Side-chain replacements in a minibinder against Gp15

The target is the bacteriophage Gp15 protein from Lachnospiraceae.

Target sequence: MYNVLLDPLPEEWNGHRIDPAFQNGIQIMQLMEDTEISESEKVQLASDLLFLDPPETVQEALDGIVWFMGGWNTDNQDTGEKNEDPVMDWDMDQWRIYSAFRKQYGIDLNDLGKHCVGYQLEDKKLIPVYEENSLHFWVFMGLLTTLDDCAFTRIADIRAKKLEGKMDPKEKAFYRQAKKRYEIGKKKAEKETDEDIAAVEDFRRLAGLG

Starting binder, the first baseline: MDRIVSKRSRELVDYFLREGKSISEFFEYLRAHGVPDEDLEAVEKEKLKAMKRNSPFFNFFRGNR

This is the structural model for those sequences.
């Protein structure tokens, strides 16, 4: 069982170096929810985002992606009944997440690139030392999932709240109006095998693979 | 509804996932061995669906805590 207090954050999988920057993790999550690309394209694009040193086979790459996106649930435990409707959106909630990290953690999620963090002495000259700001995806998700009360968490709770007949009518009316205000735009849910088959056959036809 | 994949197709898809390096290489091998393209996609979909079911990241995205 992975424990962030005891175990190092992963920088490789099965001998292959990864880029665990949180931006890559977000993009992989977006890929996995995209209905316009095939399952094989998701695997290839996720592998391109995750691995600096890609595995030799696609199965190994897929196993690494599954491992990385499984996060600290290394025992592959079933988490019980699943809600299929999202309670957050990476685009709609971008500023709420950004603000929450600034306020609660002092982290600027958009402060990327080289920053001078000190100096070292080389040949009697002070030479600046730079670090590239990067936040490991597992840390980012750990911090995101443990945010204290803020706009982001309140809106997520509003989206998740089930409107039941027992509720006070004023409370029910409040949540109905709030849910409408913060409604996430629906992404098309499709049978990916039918759409994937058509796209693959069009590709094969255009490429002359017959 | 989930597609039912034959045992032969599943065994061949698993084999070619290990051996292929590109999407076109996979489809070429699958055609040569008579595996329908949809069986490959069904196995990959099954694996990715299981990943999303067990991932705390996707569970958080769905509000399943």
């Amino acid at each position: 069982m992975y424990n962030v207090l005891l175990d190092p954050l992963p920088e490789e999988w099965n001998g292959h170096r990864i880029d665990p920057a949180f931006q890559n993790g977000i993009q992989i999550m977006q890929l996995m929810e995209d209905t316009e690309i095939s399952e094989s394209e998701k695997v290839q694009l996720a592998s391109d985002l995750l691995f600096l040193d890609p595995p030799e086979t696609v199965q190994e790459a897929l196993d690494g992606i599954v491992w990385f996106m499984g996060g600290w649930n290394t025992d592959n435990q079933d988490t019980g009944e699943k809600n299929e409707d999202p309670v957050m959106d990476w685009d709609m909630d971008q500023w709420r997440i950004y603000s929450a990290f600034r306020k609660q953690y002092g982290i600027d999620l958009n402060d990327l690139g080289k920053h001078c963090v000190g100096y070292q002495l080389e040949d009697k000259k002070l030479i600046p030392v730079y670090e590239e700001n990067s936040l490991h995806f597992w840390v980012f998700m750990g911090l995101l999932t443990t945010l204290d009360d803020c706009a982001f968490t309140r809106i997520a709770d509003i989206r998740a709240k089930k409107l039941e007949g027992k509720m006070d009518p004023k409370e029910k009316a409040f949540y109905r109006q709030a849910k409408k205000r913060y409604e996430i735009g629906k992404k098309k849910a499709e049978k990916e095998t039918d759409e994937d088959i058509a796209a693959v056959e069009d590709f094969r036809r255009l490429a002359g693979l017959g | 509804m989930d597609r039912i994949v034959s045992k032969r197709s599943r065994e061949l898809v698993d084999y070619f996932l290990r051996e292929g390096k590109s999407i076109s290489e996979f489809f070429e091998y699958l055609r040569a061995h008579g595996v329908p393209d949809e069986d490959l996609e069904a196995v990959e979909k099954e694996k990715l669906k299981a990943m999303k079911r067990n991932s705390p990241f996707f569970n958080f995205f769905r509000g399943n805590r």

All structures and outcomes here come from computation, not from experiment.

After the binder replacement F27L, does predicted binding go down? No, it stays about level. Neither side chain at this helix 2 position makes a steady target contact, which may explain the tolerance. The baseline keeps F27.

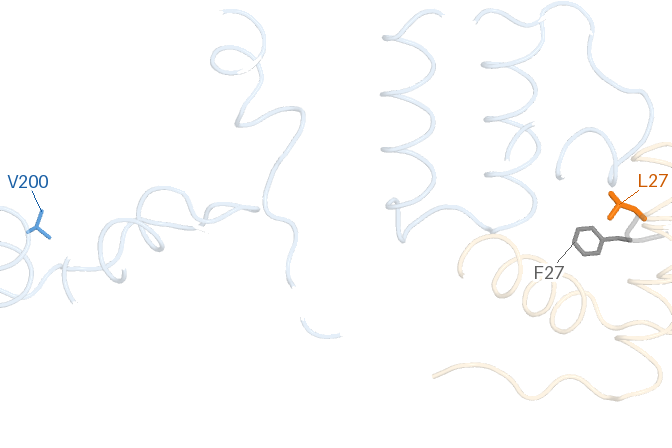
F27L and target V200, with the old side chain in gray, the new in orange and the target in blue. These views use one predicted model apiece and draw its polar contacts as dashes; a bond that most other predictions lack is treated as absent in the text.

Is the F58N variant predicted to bind more tightly than the baseline? No, more weakly. In helix 4, F58 rests against the target's M29, M32 and M69, whereas the variant cannot be placed reliably. A small polar amide is probably a poor substitute for a ring among methionines. F58 stays.

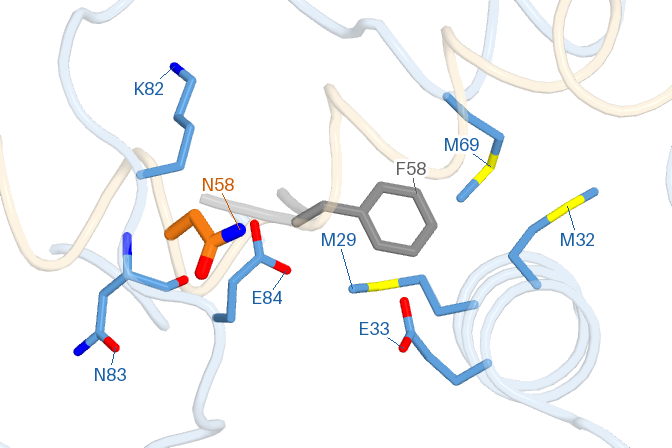
F58N laid onto the baseline pose, with target M29, M32, E33 and M69 among the residues drawn.

What does D14E do to predicted binding? It enhances it greatly. D14, in helix 1, has no steady partner, and the longer glutamate only grazes the target's Q59. Elsewhere, binder E41 and E44 gain packing against target E39 while binder L48 loses it, and binder P56 meets target G70. These small changes do not explain so large a gain. The baseline takes on D14E.

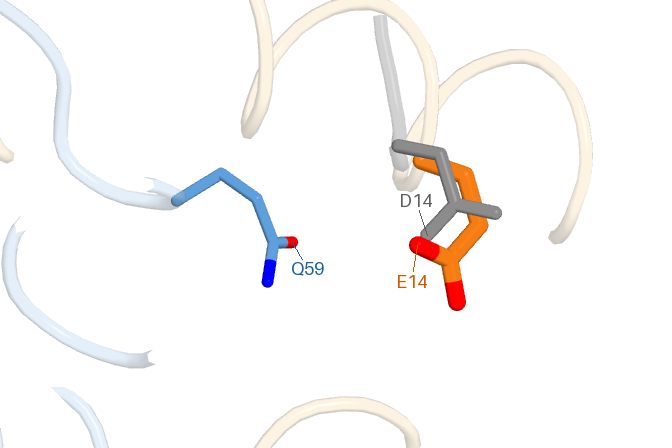
D14E beside target Q59.

Does predicted binding fall after M51I? Yes, it falls. M51, in helix 3, lies against the target's M32, I65, V66 and M69, but isoleucine keeps only V66 and M69. Contacts also shift elsewhere, including a new salt bridge from binder R65 to target D157. The shorter, branched side chain seems unable to span this hydrophobic patch, and M51 remains.

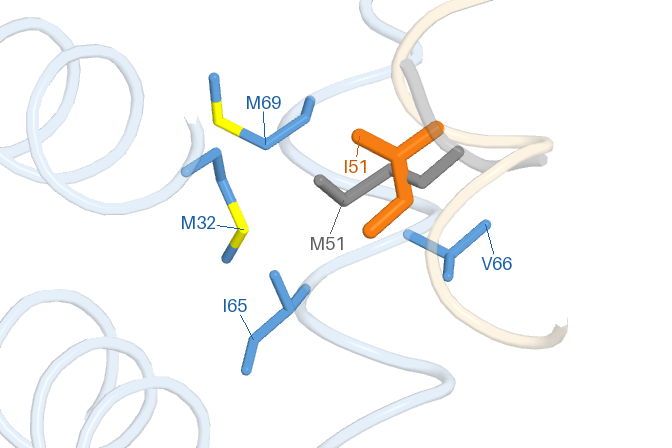
M51I with target M32, I65, V66 and M69.

Does the variant with K45Y and F57L bind more tightly in the model? No, its predicted binding is far weaker. In the baseline, K45 of helix 3 touches the target's E39, and F57 of helix 4 sits among the target's M29, M69, G71, W72, F137, W138 and M141. The variant has no trustworthy pose. Leucine may underfill that aromatic, methionine-rich pocket, but neither replacement is tested alone. Both are dropped.

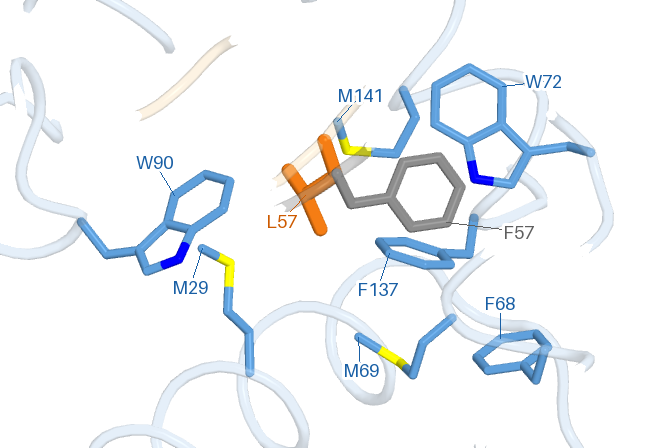
F57L with target residues including M29, M69, W72, F137 and M141.

What is the expected consequence of R18K? Reduced binding. R18, in helix 1, leans on the target's Q59, while lysine finds no lasting contact. Arginine's longer reach and flat guanidinium group may suit that glutamine better, since the charge is unchanged. The baseline retains R18.

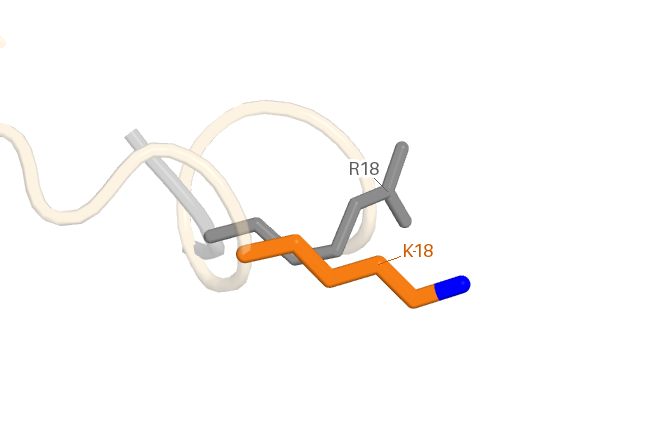
R18K, with the old binder laid onto the new pose and no target residue near enough to draw.

With E19A and F58I together, does predicted binding go down? Yes, by a large margin. E19 in helix 1 only brushes the target's T57, whereas F58 covers the target's M29, M32 and M69. The variant's placement is too uncertain to assign contacts. Read alongside F58N, this suggests that the patch prefers a broad ring, although E19A may share the blame. Neither is kept.

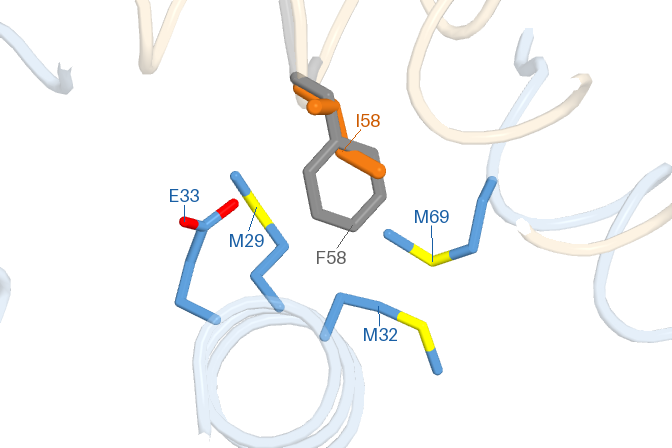
F58I with target M29, M32, E33 and M69.

Is the variant carrying R18P and F57I expected to bind more tightly? No, far more weakly. It gives up both the arginine beside target Q59 and the ring beside target W72, F137 and W138, and no dependable pose emerges. Proline may disturb helix 1 and isoleucine may fit the pocket poorly, but their effects cannot be separated. The baseline is unchanged.

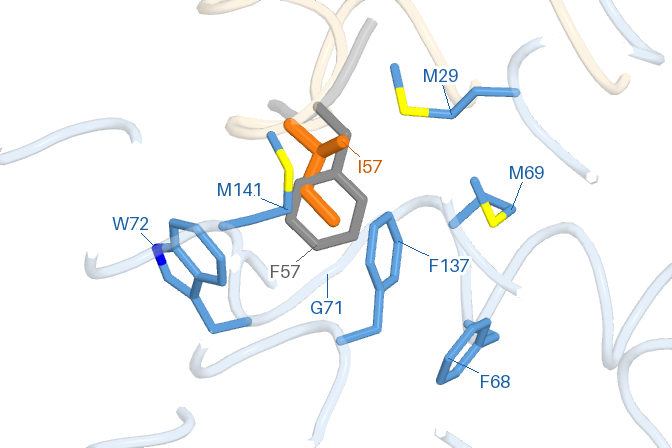
F57I with target residues including M29, M69, W72, F137 and M141.

How does F61M affect predicted binding? It enhances it. In helix 4, both residues touch the target's M29 and M88 and form a backbone hydrogen bond with its V87. Methionine trades contact with target E33 and P86 for W90. Its flexible chain may settle well against that tryptophan, though the contacts alone do not establish the cause. F61M joins D14E in the baseline.

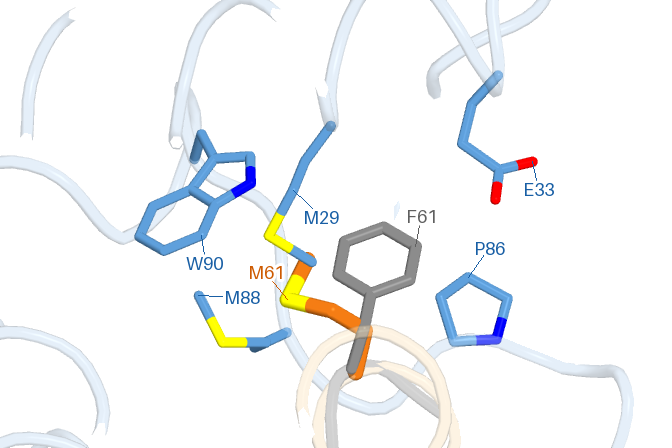
F61M with target M29, E33, P86, M88 and W90.

Does modelled binding drop after F60E? Yes, sharply. F60, in helix 4, nestles against the target's M88, L144, T145 and F152, and glutamate retains only T145. The likely cost is lost packing plus a charge in a largely nonpolar site, which a new backbone hydrogen bond from binder N54 to target N73 does not offset. F60 stays.

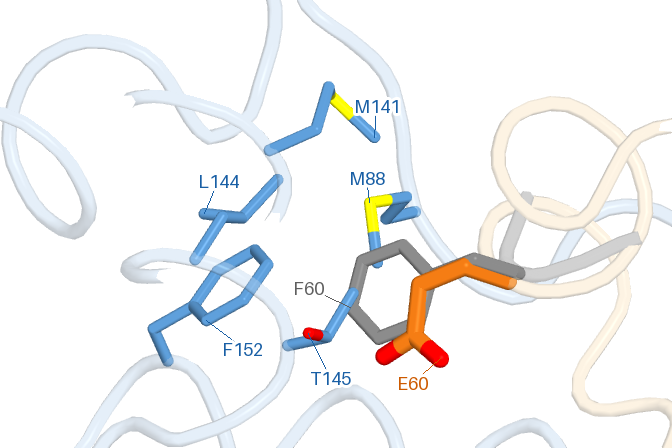
F60E with target M88, M141, L144, T145 and F152.

Is the E41N variant predicted to hold the target more tightly? No, less tightly. The binder's E41, in helix 3, touches target S38 and hydrogen-bonds to the backbone of target E39 and S40 and to the S40 side chain. Shorter, neutral asparagine keeps none of this, and the pose shifts: binder F27 and R31 meet the target's own E41, while binder L17 leaves target V58. The binder's glutamate appears to anchor the helix, and it is retained.

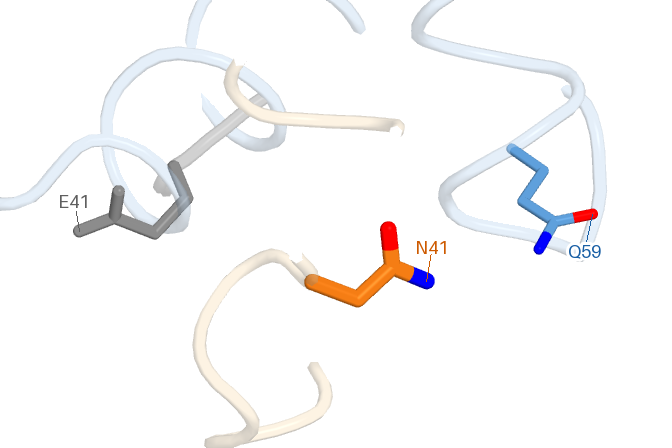
E41N with target Q59, the old binder laid onto the new pose.

What does E44L mean for predicted binding? An improvement. E44, in helix 3, lies against the target's E39 and S40 and hydrogen-bonds to S40. Leucine gives up the hydrogen bonds, keeps the packing and adds target V43, while binder I23 reaches target Q44. Nonpolar contact seems worth more here, and removing a negative charge near target E39 may also help. E44L is carried forward.

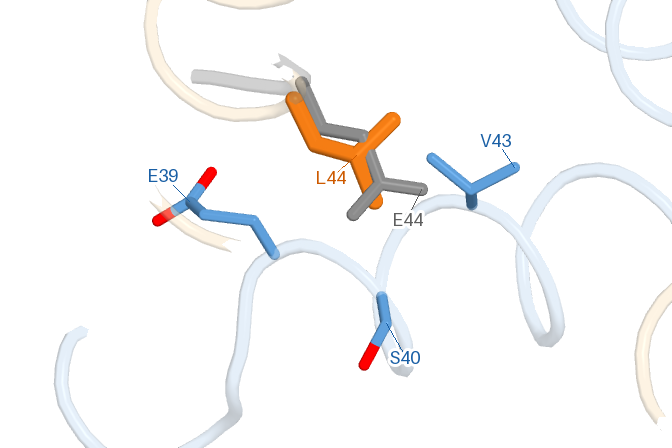
E44L with target E39, S40 and V43.

After F26V and A42Q, does computed binding go down? No, it goes up instead. Position 26, in helix 2, touches target V58 with either side chain, and position 42, in helix 3, has no steady partner before or after. Binder G20 gains a backbone hydrogen bond with target V58. The smaller valine might let that loop approach, but neither replacement can be credited alone. Both enter the baseline.

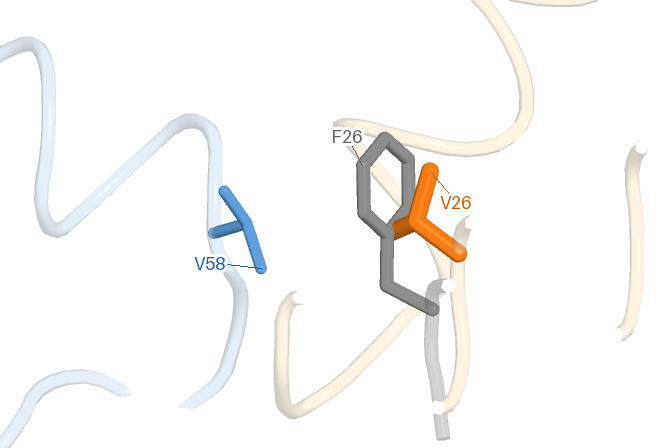
F26V beside target V58.

Is the M61Y variant expected to bind more tightly than this baseline? No, predicted binding is essentially unchanged. Tyrosine loses target W90 and regains E33 and P86, keeping M29, M88 and the backbone bond to V87. These are the contacts phenylalanine makes, so they do not explain why tyrosine matches methionine when phenylalanine falls short in an earlier baseline. M61 remains.

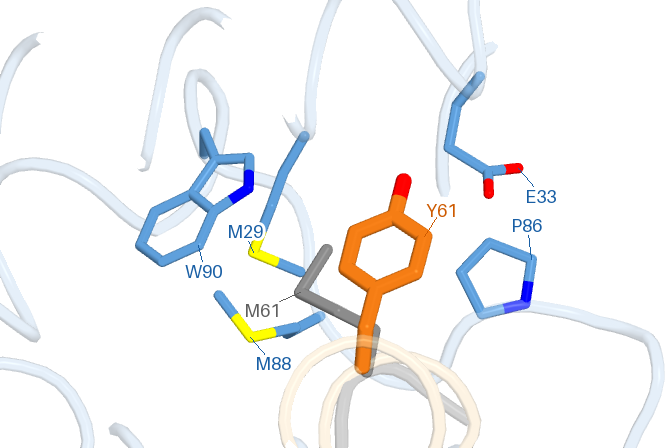
M61Y with target M29, E33, P86, M88 and W90.

What is the predicted effect of L48W with S55W? Reduced binding. L48, in helix 3, contacts the target's M32, E39, K42 and V43, and tryptophan adds L62, I65 and a hydrogen bond to the E39 backbone. In the binder's loop, S55 hydrogen-bonds to the backbone of target M69, whereas W55 instead presses on M32 and M69. Meanwhile binder K47 loses target L62, and binder M51 loses target I65 and M69. The bulky rings may displace useful neighbors, though either replacement could be responsible. Neither is adopted.

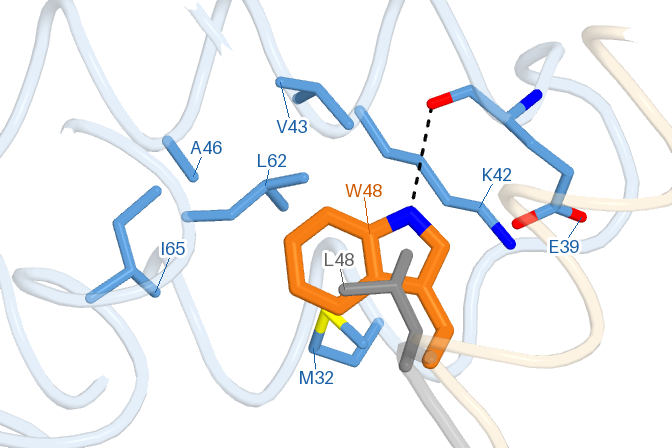
L48W with target M32, E39, K42, V43, A46, L62 and I65.

The best design overall carries D14E, F26V, A42Q, E44L and F61M, and is predicted to bind far better than the start.

Its sequence: MDRIVSKRSRELVEYFLREGKSISEVFEYLRAHGVPDEDLEQVLKEKLKAMKRNSPFFNFMRGNR

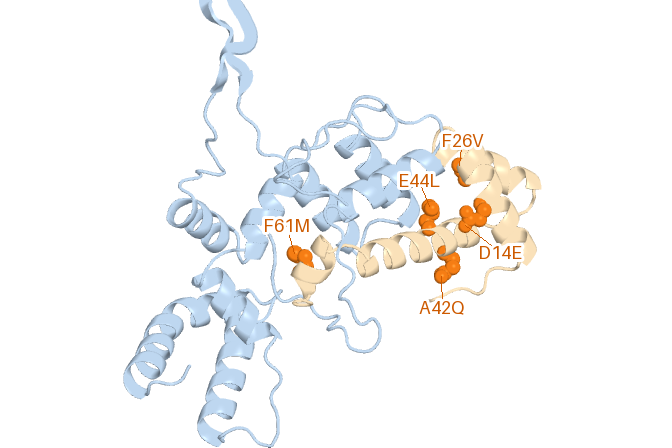
The final complex, with the target in pale blue, the binder in pale orange and side chains that differ from the start as orange spheres.

Against this target, the predictions favor a hydrophobic face on binder helix 4, with phenylalanine at 57, 58 and 60. The evidence is direct for 58 and 60, while 57 is changed only alongside other positions. Position 61 does about equally well with methionine or tyrosine, both keeping the backbone bond to target V87. On helix 3, they favor a hydrogen-bonding glutamate at 41, leucine at 44 and a long, flexible methionine at 51. They also favor binder E14 and R18, and V26 with Q42 as a pair, while 27 accepts phenylalanine or leucine. They disfavor polar or smaller side chains in place of the three phenylalanines of helix 4, shorter ones at 18, 41 or 51, and tryptophans at 48 and 55 together.